Tuning an antibody against a Herbiconiux monooxygenase

A protein surface that mixes charged groups, greasy side chains and exposed backbone sets a binder conflicting tasks. It must cover the nonpolar parts while compensating each polar group for the water it loses. Here that surface is a stretch of helices and loops on an antibiotic biosynthesis monooxygenase from Herbiconiux.

Target sequence: MIHEHAIIAIAPADVPVFENRISAACSILLRSPGCASAEIRPTLDRPGQYLLTVGWASLSDHLETFAASPAATELHDLIGSLFAETPVVVHVEAAS

Starting antibody variable domains, heavy and light: VH: QVQLQESGPGLVAPSQSLSITCTVSGFSVATSEVNWVRQPPGKGLEWLGMIWGLNFRAYNSALKSRLSISKDNSKSQVFLKMNSLHTDDTARYYCARRHRRYILYWGQGTTLTVSS VL: DIVLTQSPASLSASVGETVTITCRASGNLEGSLAWYQQKQGKSPQLLVYSASYLADGVPSRFSGSGSGTQYSLKINSLQPEDFGSYYCQHYGSTPKTFGGGTKLEIK

Backbone model:
């Protein structure tokens, strides 16, 4: 089990639209093979920035299976097109 | 300074494959969306595809069976490959970087001629 | 895929005139539309983003408007440097698409 983490930056004008789409974005991820958890939470101290955390069974479930699927295009159209820039994505071992 | 520069073969025969390189500076290809756009002589702009994030790629629907976009983060390069070339693929090819939600930074383009 | 229908395809006007170029989308863009200017032999340059916001350094005689499926670029008091081609482009979904272009010639 691993976690994908990213900081999402959204321009102020796009925040209301982005926030209305968070639930649908997490649902797309949760339906994906190997996805155990998905959440997007606003940061407390950086307006317009959000922490994405996704639990994957393996690195390949994210980087190969999900990335090649129609769900990746759906997620991009839903929220990725709103990003002020592409976030740096890191993957870490899940806490035991 | 954000800069993009395309380089390619210039002239290619029909049915062969194209490879064009976009070399960039002033930003990281690992954290940026790079788009490919072409323009046939005397005609309009046509979006070809993009690469975004670690593995996300999207392509022009009519061309997607012939297109492949990849990158090398360590060389600051993005690659466009196109198979089964036709004379209709003759165009100027641009790479361009997204800023916020829209394309802002363009390379100068490189011309590809597909001819016998 | 969203199709952008741009009109007119070509336009001749005199310096000092006001011109309007239109872009109609086959689906709701929710304002995710840009306008580009391309001078002969040059790369495209951004004029307008998000339908109505001017890019940095663009003269105030340019203005964009519209919503949903109908968008316009207006150029007030045309200058000699405004001739060239103009393209609308949407970024509201994948694939992105360009309009067919408008060639603006100064009489």
């Amino acid at each position: 089990m691993i976690h994908e983490h990213a900081i999402i930056a959204i321009a102020p004008a796009d925040v209301p639209v982005f926030e209305n789409r968070i639930s649908a974005a997490c649902s797309i991820l949760l339906r994906s093979p190997g996805c155990a958890s998905a959440e997007i939470r606003p940061t407390l101290d950086r307006p317009g920035q959000y922490l994405l955390t996704v639990g994957w069974a393996s690195l390949s479930d994210h980087l190969e299976t999900f990335a090649a699927s129609p769900a990746a295009t759906e997620l991009h159209d839903l929220i990725g097109s709103l990003f002020a820039e592409t976030p740096v994505v890191v993957h870490v071992e899940a806490a035991s | 300074q954000v800069q993009l520069q395309e380089s390619g073969p210039g002239l290619v025969a029909p049915s062969q494959s194209l490879s064009i390189t976009c070399t960039v500076s002033g930003f990281s290809v690992a954290t940026s969306e790079v788009n490919w756009v072409r323009q046939p002589p005397g005609k309009g702009l046509e979006w070809l595809g993009m690469i975004w994030g670690l593995n996300f790629r999207a392509y022009n629907s009519a061309l997607k069976s012939r297109l492949s976009i990849s990158k090398d983060n360590s060389k600051s390069q993005v690659f466009l490959k196109m198979n089964s070339l036709h004379t209709d693929d003759t165009a100027r090819y641009y790479c361009a970087r997204r800023h916020r939600r829209y394309i802002l930074y363009w390379g100068q383009g490189t011309t590809l001629t597909v001819s016998s | 895929d969203i199709v952008l229908t741009q009109s007119p395809a070509s336009l001749s006007a005199s310096v000092g005139e006001t011109v309007t170029i239109t872009c109609r989308a086959s689906g709701n863009l929710e304002g995710s539309l840009a306008w580009y200017q391309q001078k002969q032999g040059k790369s495209p340059q951004l004029l307008v983003y998000s339908a109505s916001y001017l890019a940095d350094g663009v003269p105030s005689r340019f203005s964009g408007s519209g919503s949903g499926t109908q968008y316009s670029l207006k150029i007030n008091s045309l200058q000699p440097e405004d001739f060239g081609s103009y393209y609308c482009q949407h970024y509201g979904s994948t694939p992105k698409t360009f309009g067919g272009g408008t060639k603006l010639e100064i009489k």

Residues are numbered sequentially along each chain, without an antibody numbering scheme. All structures, and every gain, loss or tie reported below, are computed estimates rather than measurements. The starting antibody, which cannot be placed reliably on the target, is the first running best.

The first mutant, heavy W52G/R98K, ranks worse. It strips a large aromatic side chain from CDR-H2 and exchanges a guanidinium for an amine in CDR-H3. Neither it nor its parent has a dependable binding geometry, so no particular contact can be blamed.

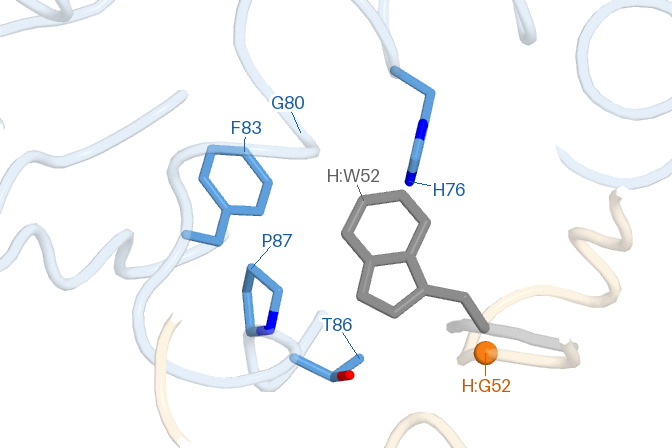
Heavy W52G near target His76, Gly80, Phe83 and Thr86, with the old side chain gray, the new one orange and target residues blue. Only one of the repeated predictions is pictured each time, with dashes for its possible hydrogen bonds; only those that persist from model to model count as bonds in the text.

With heavy W52T/R98F, predicted affinity falls. Threonine is much smaller than tryptophan, and phenylalanine has none of arginine's charge or hydrogen-bond donors. The placement remains uncertain, leaving these as possible explanations only.

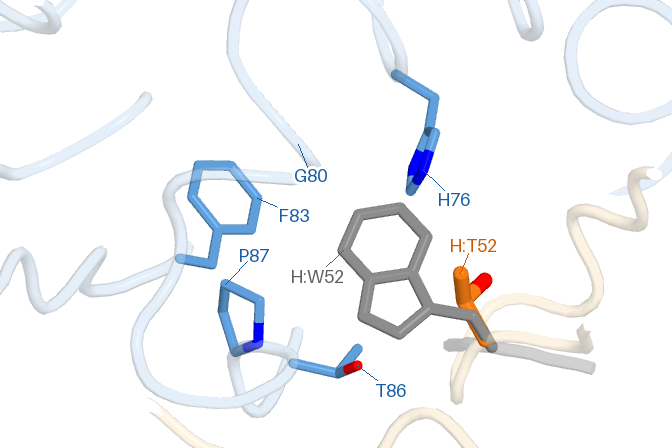
Heavy W52T near target His76, Gly80, Phe83 and Thr86.

Heavy E33R/F56R also ranks below the start. It reverses a charge in CDR-H1 and replaces a nonpolar ring in CDR-H2 with another positive group. There is still no trustworthy complex from which to read the cause.

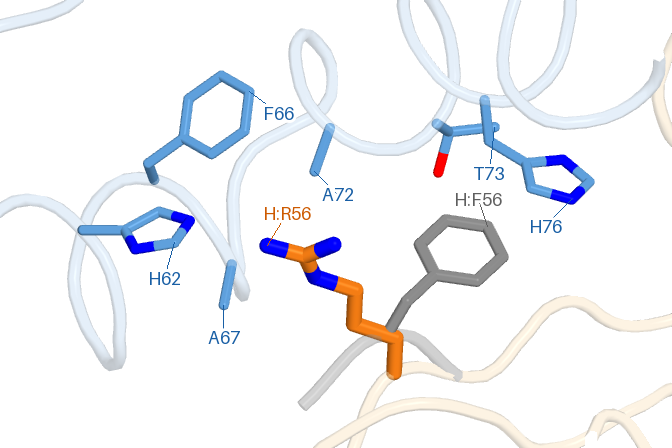
Heavy F56R near target Ala67, Ala72, Thr73 and His76.

Heavy A30D improves the modelled interface and becomes the running best. The antibody now has a credible position on the target, yet the new aspartate in CDR-H1 makes no persistent contact with it. The benefit may be indirect, perhaps through loop shape or overall charge.

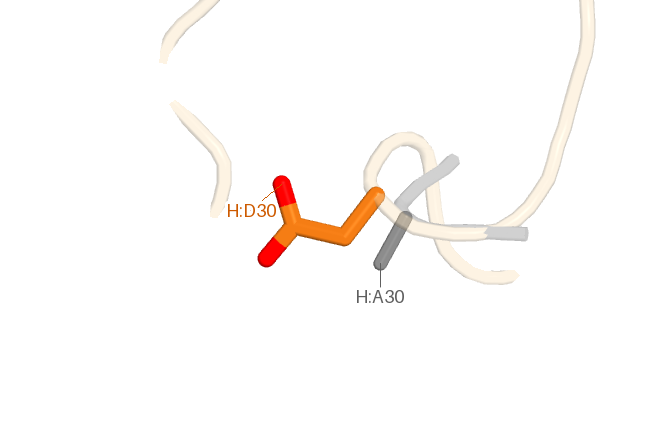
Heavy A30D, with no target residue near enough to draw.

On this new background, heavy R101W sends predicted affinity sharply down. Heavy Arg101, in CDR-H3, forms a salt bridge with target Asp14, hydrogen-bonds to the backbone of target Ser81 and lies against target Leu82. Tryptophan offers nonpolar surface but cannot pair with the acid, and the mutant loses its defined orientation. The site appears to need arginine's combination of reach, charge and donors.

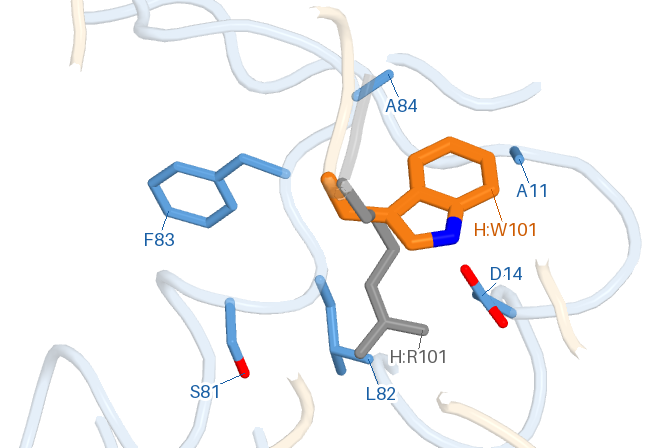
Heavy R101W near target Asp14, Ser81, Leu82 and Phe83.

Heavy F56Q/R98K ranks far worse than the running best. Heavy Phe56 rests on target Ala72, Thr73 and His76, while heavy Arg98 hydrogen-bonds to the backbone of target Gly80 and Phe83. Glutamine gives up the flat nonpolar face, and lysine keeps the charge but lacks the broad array of donors. Either change could explain why the complex can no longer be modelled reliably.

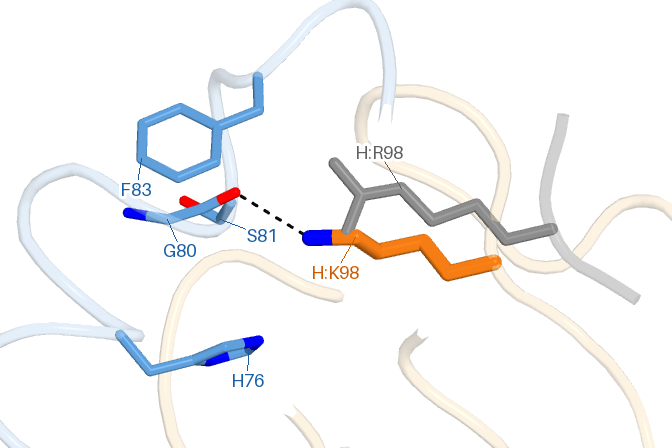
Heavy R98K near target His76, Gly80, Ser81 and Phe83.

The modelled interface deteriorates with heavy D30A/L54E. This undoes the helpful aspartate and puts a charge where heavy Leu54, in CDR-H2, touches the nonpolar target Val89. The placement becomes uncertain again, but the reversion alone might account for that.

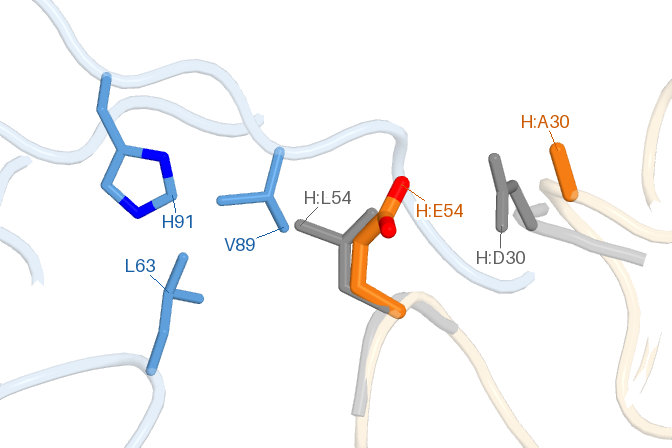
Heavy L54E and D30A, shown with target Leu63, Val89 and His91.

Heavy T31N/N55V brings a large rise in predicted affinity, and both mutations enter the running best. Heavy Thr31 only grazes target Thr86 and Val88, whereas asparagine settles against Val88. Heavy Asn55 hydrogen-bonds to the backbone of target Leu63, and valine trades that bond for packing against Leu63 and Ala67. Covering a greasy patch can be worth more than a hydrogen bond that water could equally supply, although the credit here belongs to the pair.

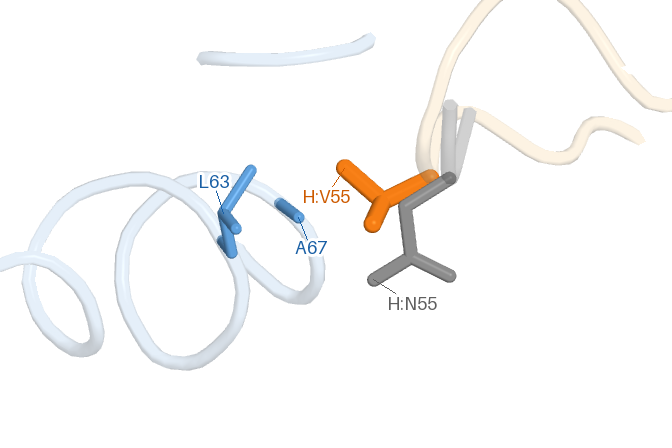
Heavy N55V beside target Leu63 and Ala67.

Combining heavy L54V with light G92L lowers predicted affinity. The shorter valine no longer keeps the contact that heavy Leu54 has with target Val89. In CDR-L3, light Leu92 retains the hydrogen bond from its backbone to target Ser81 but adds nothing new. Lost packing is the visible cost, though a penalty for replacing the flexible glycine cannot be excluded.

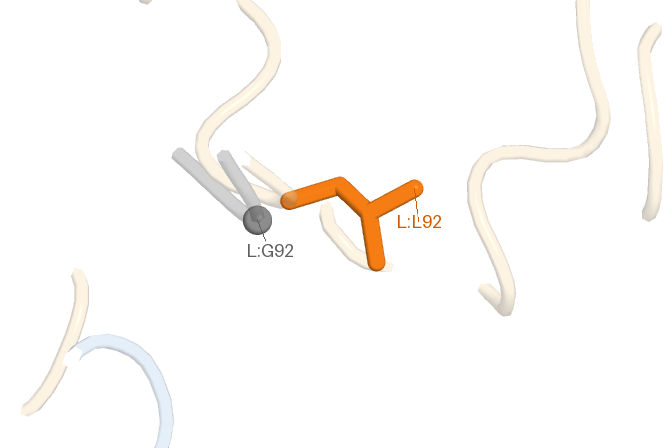
Light G92L, with no target residue within drawing range.

Light Y91V ranks worse. Both tyrosine and valine merely brush target Ser81, and the mutant even gains packing elsewhere, between heavy Arg98 and target Ser81 and between heavy Arg101 and target Asp14. The contacts do not explain the decline. The tyrosine may help support the antibody's own loops.

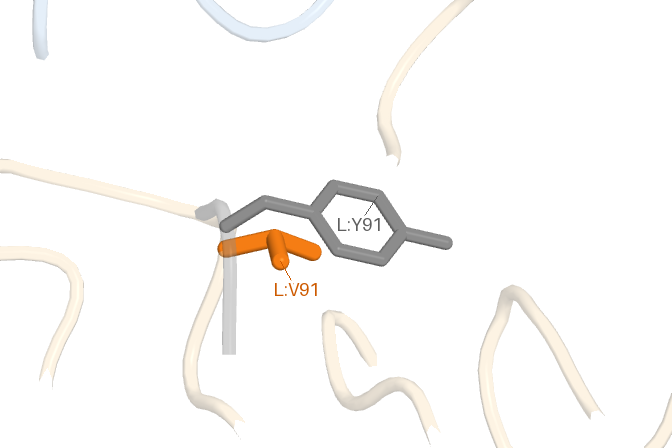
Light Y91V, with no target residue close enough to show.

Predicted affinity falls with the conservative mutation heavy R101K. Lysine preserves the salt bridge to target Asp14 and the packing on target Leu82, but the hydrogen bond to the backbone of target Ser81 disappears. Positive charge alone therefore seems insufficient: arginine's forked tip can serve the acid and the backbone at once.

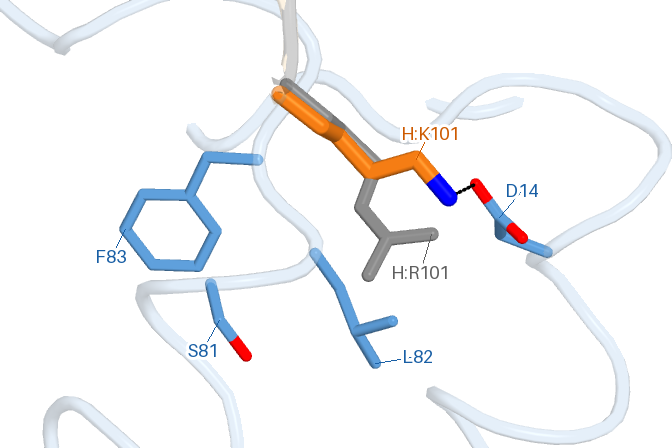
Heavy R101K near target Asp14, Ser81, Leu82 and Phe83.

Light S93I/T94I improves the modelled interface, and the pair is carried forward. Light Ile93 lies against target Asp77, as the serine does. At light position 94, isoleucine gives up threonine's side-chain hydrogen bond to Asp77, keeps the one made by its backbone and gains packing on target His76. The added nonpolar contact probably outweighs the lost bond, but neither mutation is tested alone.

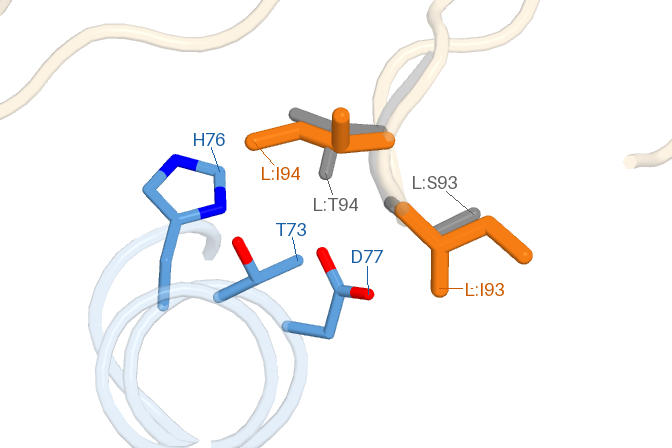
Light S93I and T94I beside target Thr73, His76 and Asp77.

With light G92R, predicted affinity rises, giving a new running best. The glycine's backbone bond to target Ser81 gives way to a hydrogen bond with the backbone of target Asp77, and light Ile94 now also reaches target Thr73. These gains apparently outweigh having the new positive charge close to target Arg21. A nearby like charge is thus no automatic reason to discard a mutation.

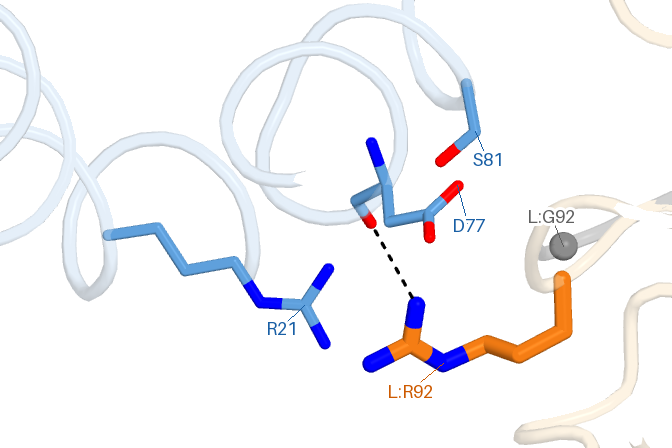
Light G92R near target Arg21, Asp77 and Ser81.

Heavy R98Y with light R92I makes the modelled interface deteriorate severely. Both arginines hydrogen-bond to target backbone, the heavy one at Gly80 and Phe83 and the light one at Asp77. Tyrosine is a poor copy of a guanidinium, and isoleucine has no side-chain donor. No reliable orientation survives, and the damage cannot be divided between the mutations.

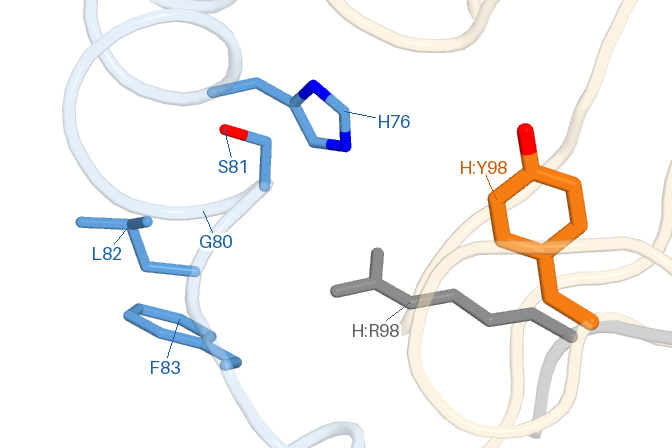
Heavy R98Y near target His76, Gly80, Ser81 and Phe83.

Heavy R100N with light G31N leaves predicted affinity about level, so the running best stands. Heavy position 100 only skims target Phe83 and Ala84 with either side chain, and light position 31, in CDR-L1, has no lasting target contact before or after. Unlike its neighbor heavy Arg101, this arginine seems to contribute little.

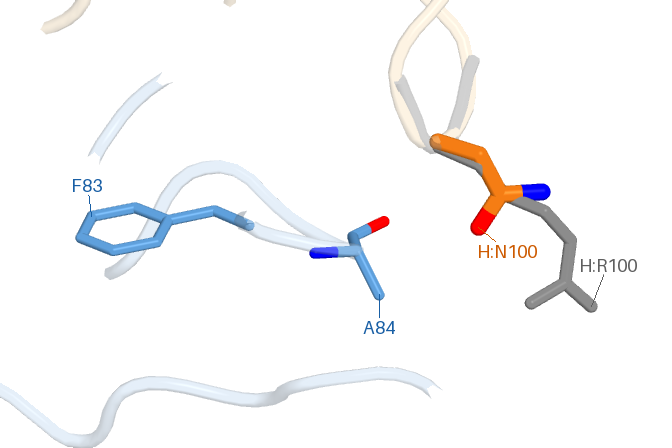
Heavy R100N beside target Phe83 and Ala84.

Pairing heavy R100N with light A55E ranks much the same as the running best and is not retained. The asparagine again makes only glancing contact with target Phe83 and Ala84, while light position 55, in CDR-L2, stays off the interface. Both results fit a peripheral role for heavy Arg100.

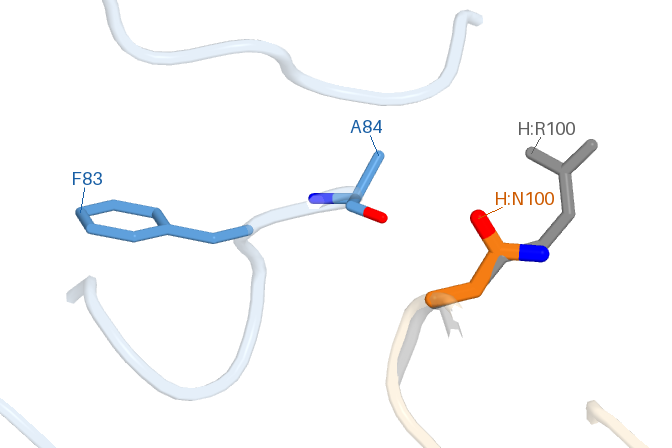
Heavy R100N, from the mutant that also carries light A55E, near target Phe83 and Ala84.

The best design overall carries heavy A30D/T31N/N55V and light G92R/S93I/T94I. It ranks far better than the start and has a confidently predicted interface.

Final sequences: VH: QVQLQESGPGLVAPSQSLSITCTVSGFSVDNSEVNWVRQPPGKGLEWLGMIWGLVFRAYNSALKSRLSISKDNSKSQVFLKMNSLHTDDTARYYCARRHRRYILYWGQGTTLTVSS VL: DIVLTQSPASLSASVGETVTITCRASGNLEGSLAWYQQKQGKSPQLLVYSASYLADGVPSRFSGSGSGTQYSLKINSLQPEDFGSYYCQHYRIIPKTFGGGTKLEIK

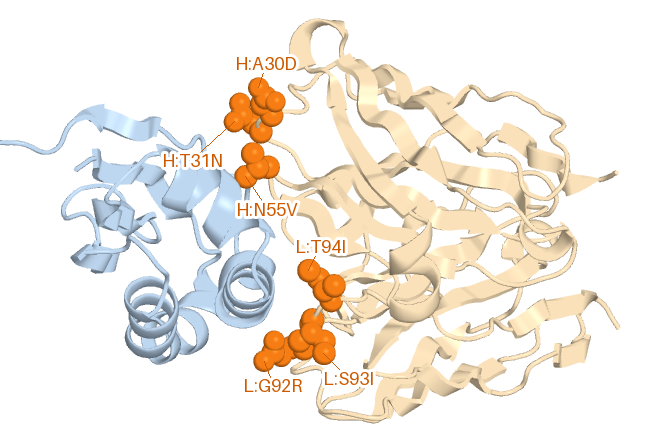
The whole final complex, with the target pale blue, the antibody pale orange and side chains that differ from the start as orange spheres.

For this target, the predictions favor arginines where backbone is available for hydrogen bonding. Heavy Arg101 has the clearest support, linking target Asp14, Ser81 and Leu82. Heavy Arg98 engages target Gly80 and Phe83, and every mutant that replaces it ranks worse, though always with a second mutation. Light Arg92 bonds to target Asp77 despite lying near target Arg21, which forms a salt bridge with light Glu30.

Around these polar contacts, the models favor nonpolar cover. Target His76 is surrounded by heavy Met50, Trp52 and Phe56 and light Ile94. Heavy Trp52 also packs against target Gly80, Phe83 and Thr86 and hydrogen-bonds to Thr86. Heavy Val55 covers target Leu63 and Ala67, while light Ile93 lies against target Asp77.

The predictions argue against treating lysine as equivalent to arginine or shrinking light Tyr91. More tentatively, they discourage smaller or polar replacements for heavy Trp52, Leu54 and Phe56. Heavy Asp30 is worth keeping despite its lack of steady target contact, while heavy position 100 and light positions 31 and 55 appear to tolerate the changes tried.